The target is a phage-associated protein from Alphaproteobacteria. Its site combines a loop rich in tyrosine and histidine with a nearby stretch carrying positive charge.

Target sequence: MTRAIDVAKILHLNGGELIGKTRLQKSFYFLEKFGLGFGFDFQYHHYGPYSEELATAIQDAIALGLVKQEKRVGSQAQPYSAFKLMTDVKDEPNDAARSKVLKMLAGHDAITLELAATADFLEVAGYDDPWAETVVRKASKASAERILKAKALLSDLAA

The starting binder is a 71-residue helical miniprotein: SALDKELKEIVKSKPTNPEILERLLKFSREHKLTYEEAGLIDYLIERARQGKPITAKIIEESRRKAKEEAQ

All structures and binding outcomes here are computed predictions, not laboratory measurements. At the start, the binder's third helix meets target Y44, R137, K138 and K141, while its fourth lies along target H45, H46 and Y47. This design is the current lead until a mutant outranks it.

## Positions 38 and 69

What happens with A to E at position 38 and E to W at position 69? The mutant is predicted to bind worse. Binder A38 only grazes target S140, whereas E69 hydrogen bonds to target H45 and H46 and rests against Y47 and Y50. The mutant cannot be placed reliably, so its new contacts are unknown.

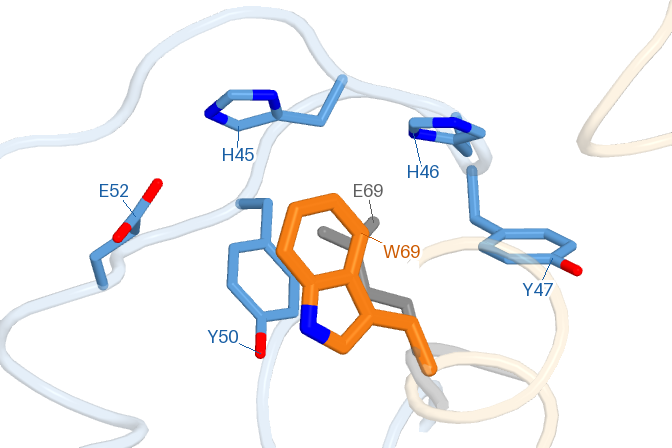
E to W at position 69 near target H45, H46, Y47, Y50 and E52, with the old side chain gray, the new one orange and target residues blue. Dashes in these pictures mark polar contacts in a single prediction; the description keeps to bonds found in a majority of the models.

## Positions 69 and 70

What about E to W at position 69 with A to K at position 70? Predicted affinity decreases sharply. Both original residues touch target Y47, and both replacements are larger. Crowding is possible, but the binding arrangement is too uncertain to tell.

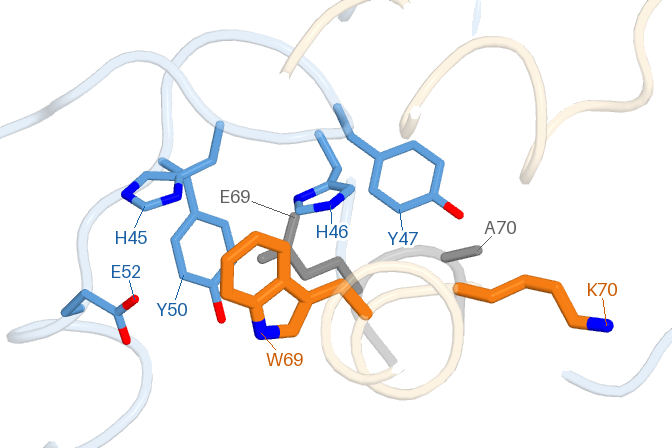
E to W at position 69 and A to K at position 70, near target H45, H46, Y47, Y50 and E52.

## Position 45

How does I to A at position 45 fare? It ranks lower. Binder I45 has no consistent target contact, yet the alanine mutant finds no dependable placement. The isoleucine may support the binder's own fold, though the contacts offer no explanation.

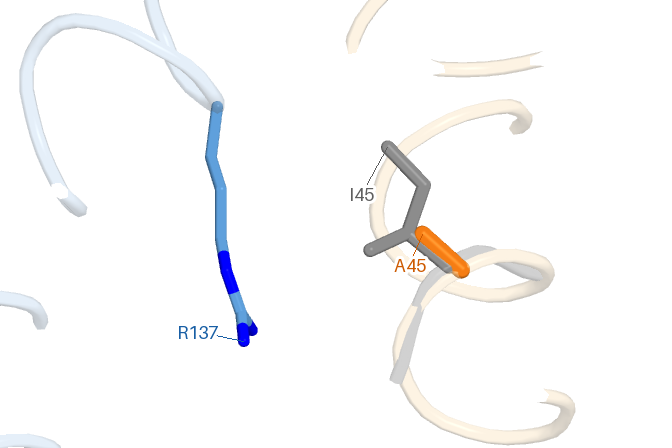
I to A at position 45 near target R137, with the mutant overlaid on the earlier pose.

## Position 25

What does L to K at position 25 do? It is predicted to improve binding. This second-helix leucine just brushes target V136, and the lysine makes no lasting contact. Elsewhere, binder E46 settles against target R137, while D42 loses its salt bridge to target K138 and E69 its packing against H46. Any benefit seems indirect. The mutant becomes the current lead, carrying K25 forward.

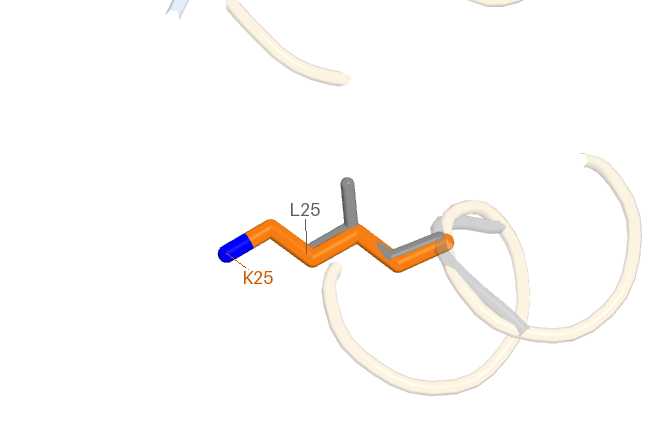
L to K at position 25, with the old binder overlaid on the new pose and no target residue close enough to draw.

## Positions 35 and 43

How do Y to E at position 35 and Y to F at position 43 compare? Together they are predicted to impair binding. In the current lead, Y35 hydrogen bonds to target T22 and E114 and lies against Y47, I111 and K141. Glutamate keeps only K141, forming a salt bridge, and the binder shifts. F43 retains target H46 and adds H45, so the lost tyrosine contacts at 35 are the likelier cause, though neither change is isolated.

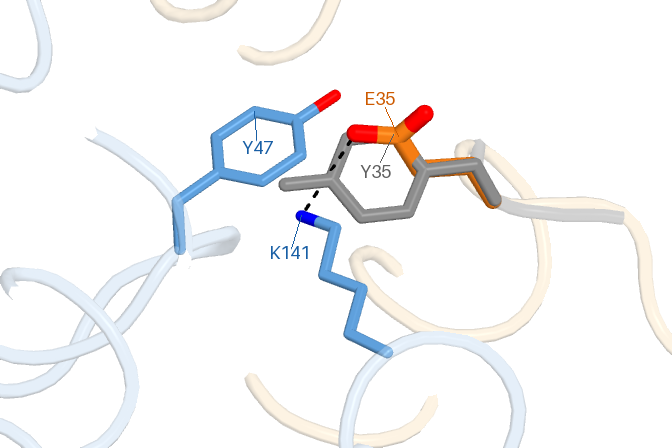
Y to E at position 35 near target Y47 and K141, with the old binder overlaid on the new pose.

## Position 70

What does A to K at position 70 do alone? The mutant is predicted to bind worse. Lysine touches target Y47 just as alanine does. Farther away, binder D42 gains contacts with target Y44 and R137, while Y35 loses its hydrogen bond to target T22. The local contacts do not explain the decline.

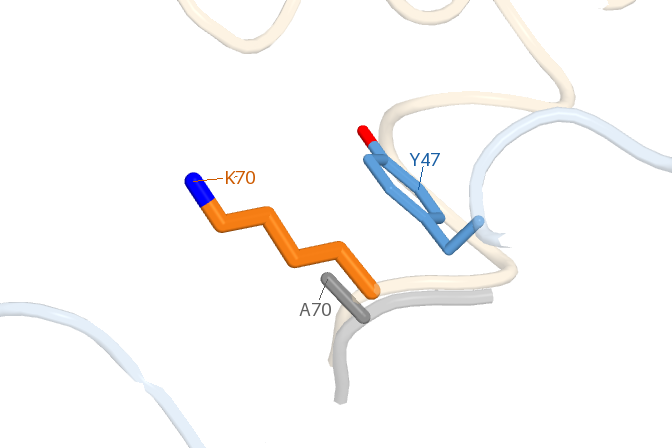
A to K at position 70 beside target Y47.

## Positions 36 and 69

What follows from E to I at position 36 and E to N at position 69? The pair is predicted to be very damaging. Binder E36 only skims target Y47 and Q78, but E69 hydrogen bonds to target H45 and the H46 backbone. The shorter asparagine may not reach these partners, although no trustworthy complex emerges to check.

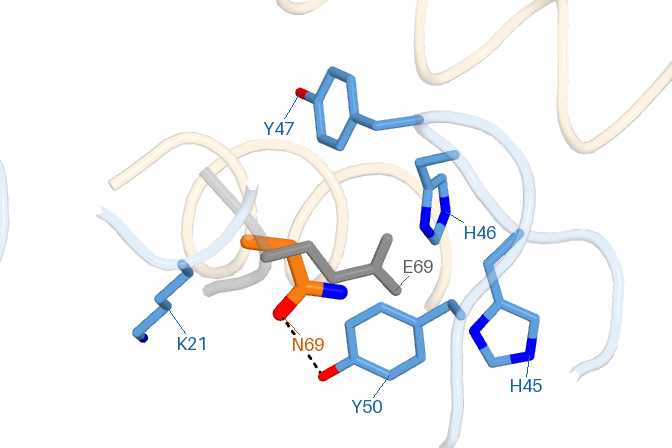
E to N at position 69 near target K21, H45, H46, Y47 and Y50.

## Positions 32 and 35

Where do K to Q at position 32 and Y to I at position 35 leave the design? It ranks far lower, with its position on the target unresolved. Binder K32 has no regular partner, so suspicion falls on position 35. Isoleucine lacks both the ring that meets target Y47, I111 and K141 and a hydroxyl for hydrogen bonding.

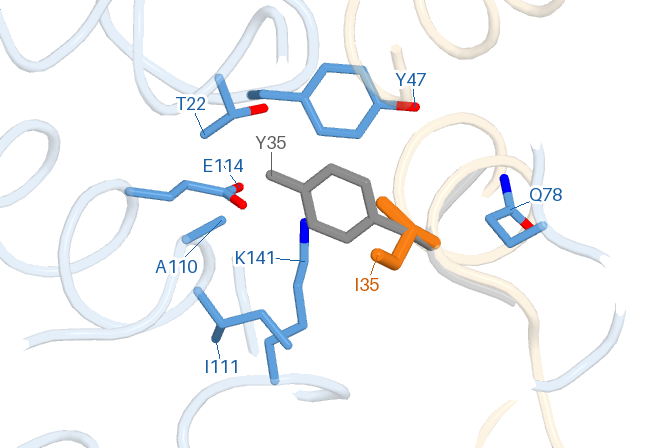
Y to I at position 35, overlaid on the earlier pose, near target T22, Y47, I111, E114 and K141.

## Position 66

What is the effect of A to F at position 66? Predicted affinity decreases steeply. Binder A66 sits against target H46 and makes a backbone hydrogen bond to Y47. The mutant has no reliable placement, which suggests that a phenyl ring is too large where the helix approaches the loop so closely.

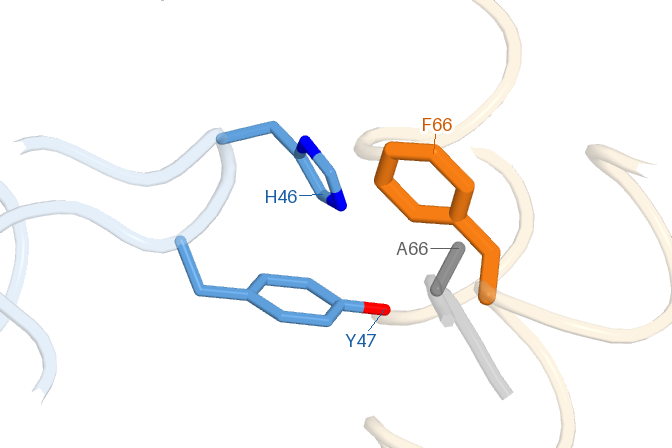
A to F at position 66 beside target H46 and Y47.

## Positions 38 and 69 with K25

How do A to E at position 38 and E to W at position 69 fare with K25 present? The mutant is predicted to bind far better. Where A38 touches only target K141, E38 reaches along R137 to S140, hydrogen bonding to S140 and to the backbone of A139 and S140. A carboxylate suits backbone NH groups, especially amid positive charge. W69 gives up the glutamate's hydrogen bonds and its Y47 contact, but lies against target H45 and Y50 and hydrogen bonds to Y50.

The binder shifts: Y35 leaves target T22, Y47 and I111 for S140, and L40 meets target H46. Neither change can take sole credit. The same pair ranks lower with L25, so its predicted value depends on the background. This mutant becomes the current lead, with K25, E38 and W69.

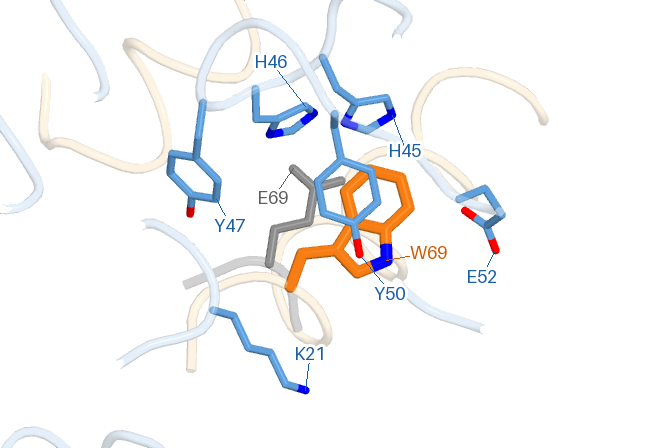
E to W at position 69 near target K21, H45, H46, Y47, Y50 and E52.

## Position 70 beside W69

What does A to K at position 70 do in this setting? It is predicted to impair binding severely. Contact with target Y47 persists, but binder I45 loses touch with target R137, and binder R49 comes close to that same arginine. Repulsion between them may contribute, though the link to position 70 is unclear.

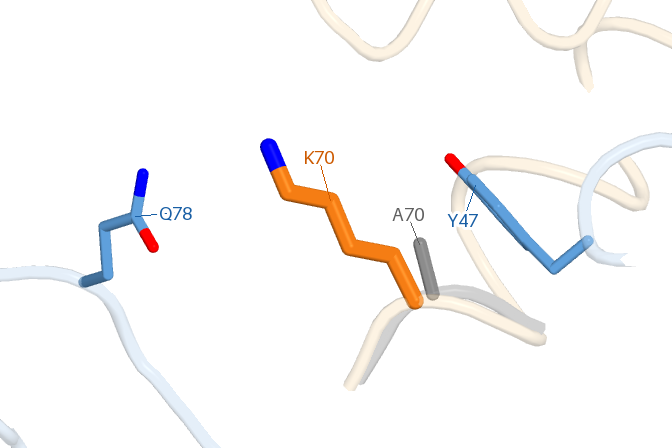
A to K at position 70 near target Y47 and Q78.

## Positions 66 and 68

What about A to F at position 66 with E to K at position 68? The mutant ranks much lower and cannot be docked with certainty. Bulk against target H46 is again a plausible cause. Binder E68 makes a backbone hydrogen bond to target K21, and a lysine would bring positive charge near that positive residue, but its effect is not isolated.

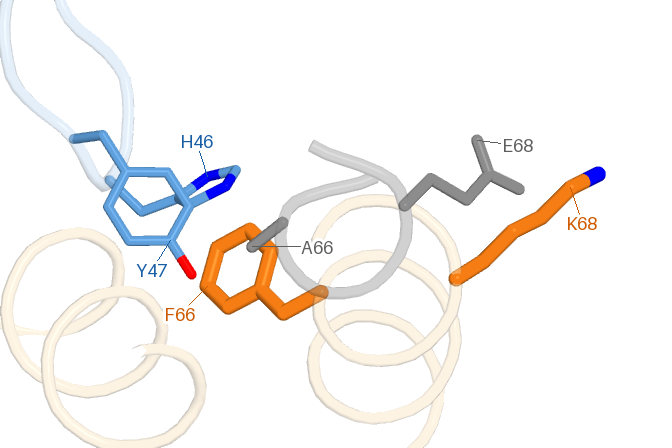
A to F at position 66 and E to K at position 68, near target H46 and Y47.

## Positions 4 and 70

How do D to E at position 4 and A to K at position 70 turn out? Predicted affinity decreases greatly. Neither acid at position 4 engages the target, and K70 only grazes target Y47, where alanine sits snugly. The result resembles that of K70 alone.

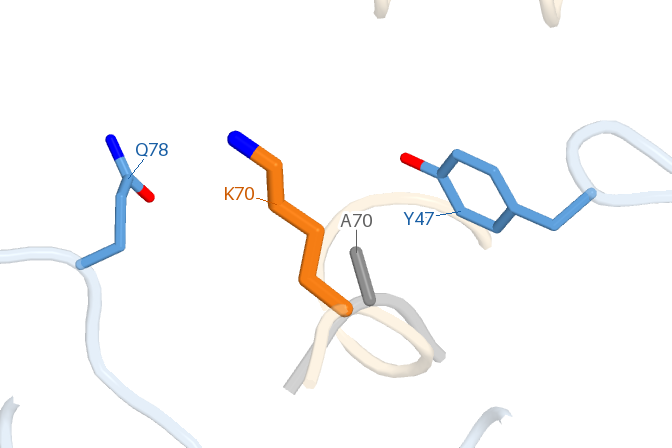
A to K at position 70 near target Y47 and Q78.

## Positions 4 and 35

And D to E at position 4 with Y to E at position 35? This mutant is predicted to bind worse. Position 4 stays off the interface. Binder Y35 covers target S140 and K141, while glutamate forms a salt bridge with K141 but loses S140. The charge pair apparently does not make up for the ring's broad surface.

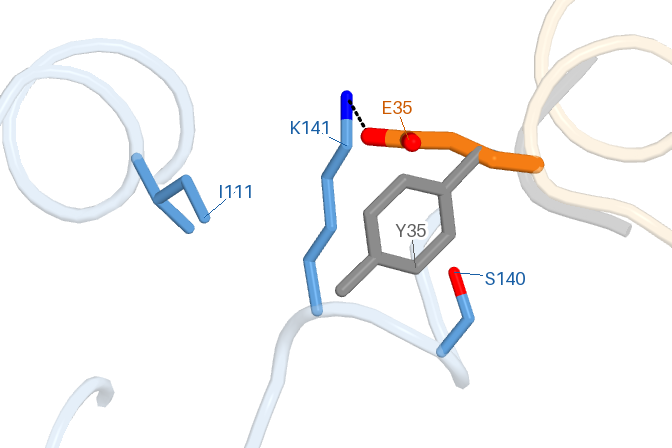
Y to E at position 35 near target I111, S140 and K141.

## Positions 60 and 70

What comes of E to A at position 60 and A to K at position 70? The combination is predicted to be highly damaging. Position 60 has no stable target contact either way. K70 makes only slight contact with target Y47, and binder I45 loses target R137. Every mutant with K70 so far ranks below its parent, pointing to the lysine.

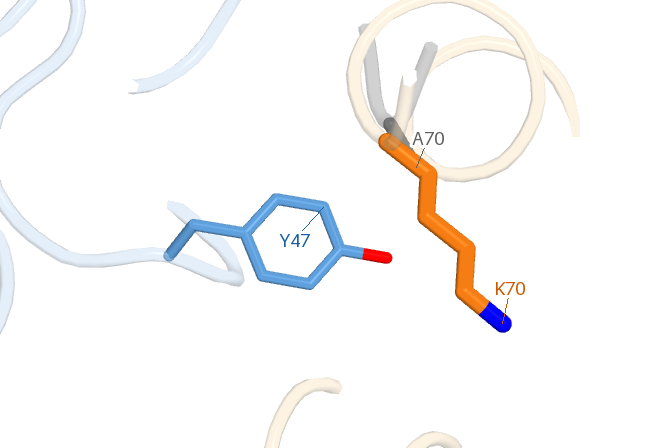
A to K at position 70 beside target Y47.

## Positions 38 and 43

How does the design respond to E to S at position 38 and Y to L at position 43? It ranks far lower. Serine has a backbone hydrogen bond to target S140 and touches K141, but loses the glutamate's contacts with R137 to A139. Leucine keeps target H46 and loses H45. The binder shifts, and D42 loses its hydrogen bond to target Y44. Either smaller side chain could be responsible.

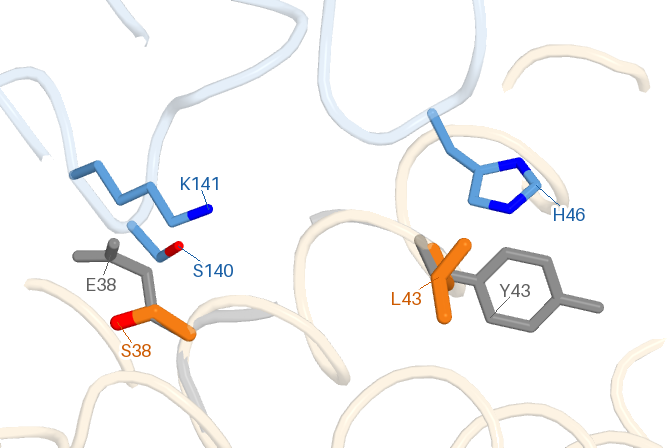
E to S at position 38 and Y to L at position 43 near target H46, S140 and K141, with the old binder overlaid on the new pose.

## Positions 42 and 46

What happens with D to L at position 42 and E to R at position 46? The mutant is predicted to bind much worse, and its placement is uncertain. Binder D42 forms salt bridges with target R137 and K138 and hydrogen bonds to Y44. E46 pairs with target R137 and hydrogen bonds to Y127. Removing one negative charge and reversing the other probably leaves this basic patch without suitable partners.

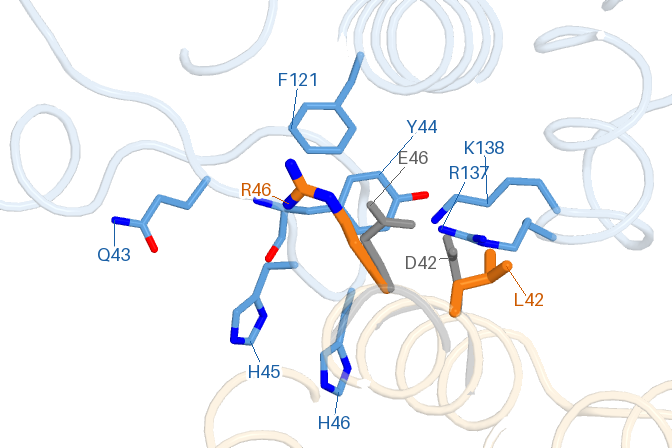
D to L at position 42 and E to R at position 46, overlaid on the earlier pose, near target Y44, F121, R137 and K138.

## Positions 39 and 65

What do G to A at position 39 and K to N at position 65 bring? Predicted affinity decreases markedly, and no clear binding arrangement remains. Binder G39 lightly touches target H46, and K65 brushes target H45 and E52. An added methyl might crowd H46, or the lysine's charge might matter near E52, but such faint contacts settle neither idea.

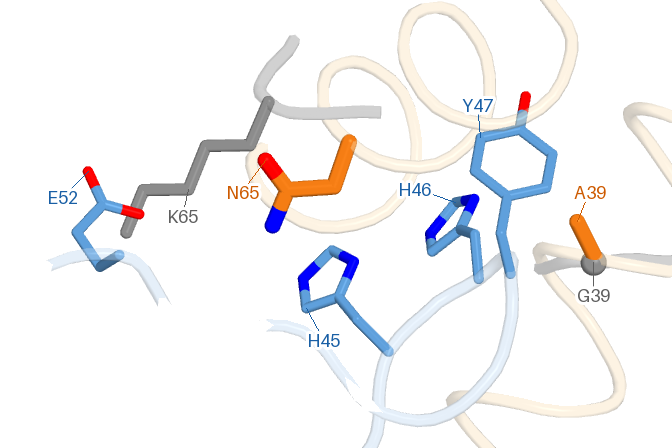
G to A at position 39 and K to N at position 65, overlaid on the earlier pose, near target H45, H46, Y47 and E52.

## What this target wants

The best design carries L to K at position 25, A to E at position 38 and E to W at position 69. It ranks far higher than the start, and its interface is predicted with confidence.

Final sequence: SALDKELKEIVKSKPTNPEILERLKKFSREHKLTYEEEGLIDYLIERARQGKPITAKIIEESRRKAKEWAQ

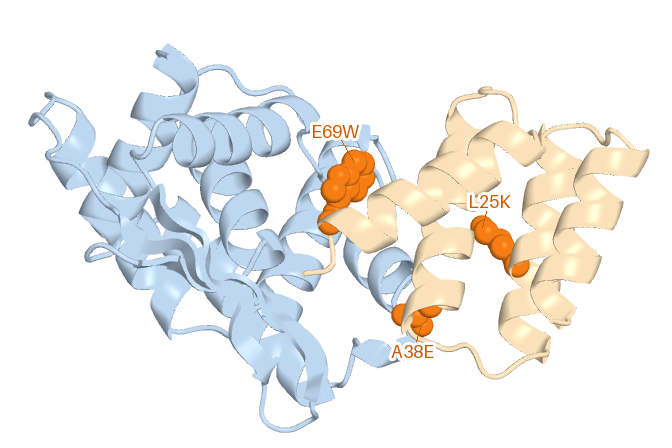
The final complex, with the target pale blue, the binder pale orange and the changed side chains as orange spheres.

The predictions favor an acidic face on the binder's third helix: E38 along target R137 to S140, D42 against target Y44, R137 and K138, and E46 against target R137 and Y127. They also favor aromatic side chains, with Y35 over target S140 and K141, Y43 against target H45 and H46, and W69 against target H45 and Y50. The E38 and W69 pair is favored only with K25 present, although that lysine makes no steady contact itself.

Where the binder runs close to target H46 and Y47, the predictions favor small side chains, namely alanine at 66 and 70 and possibly glycine at 39. They disfavor phenylalanine at 66, lysine at 70 and, in the starting design, trimming I45 to alanine. On the evidence of paired changes, they also argue against replacing Y35 or removing the acids that face the target's basic patch.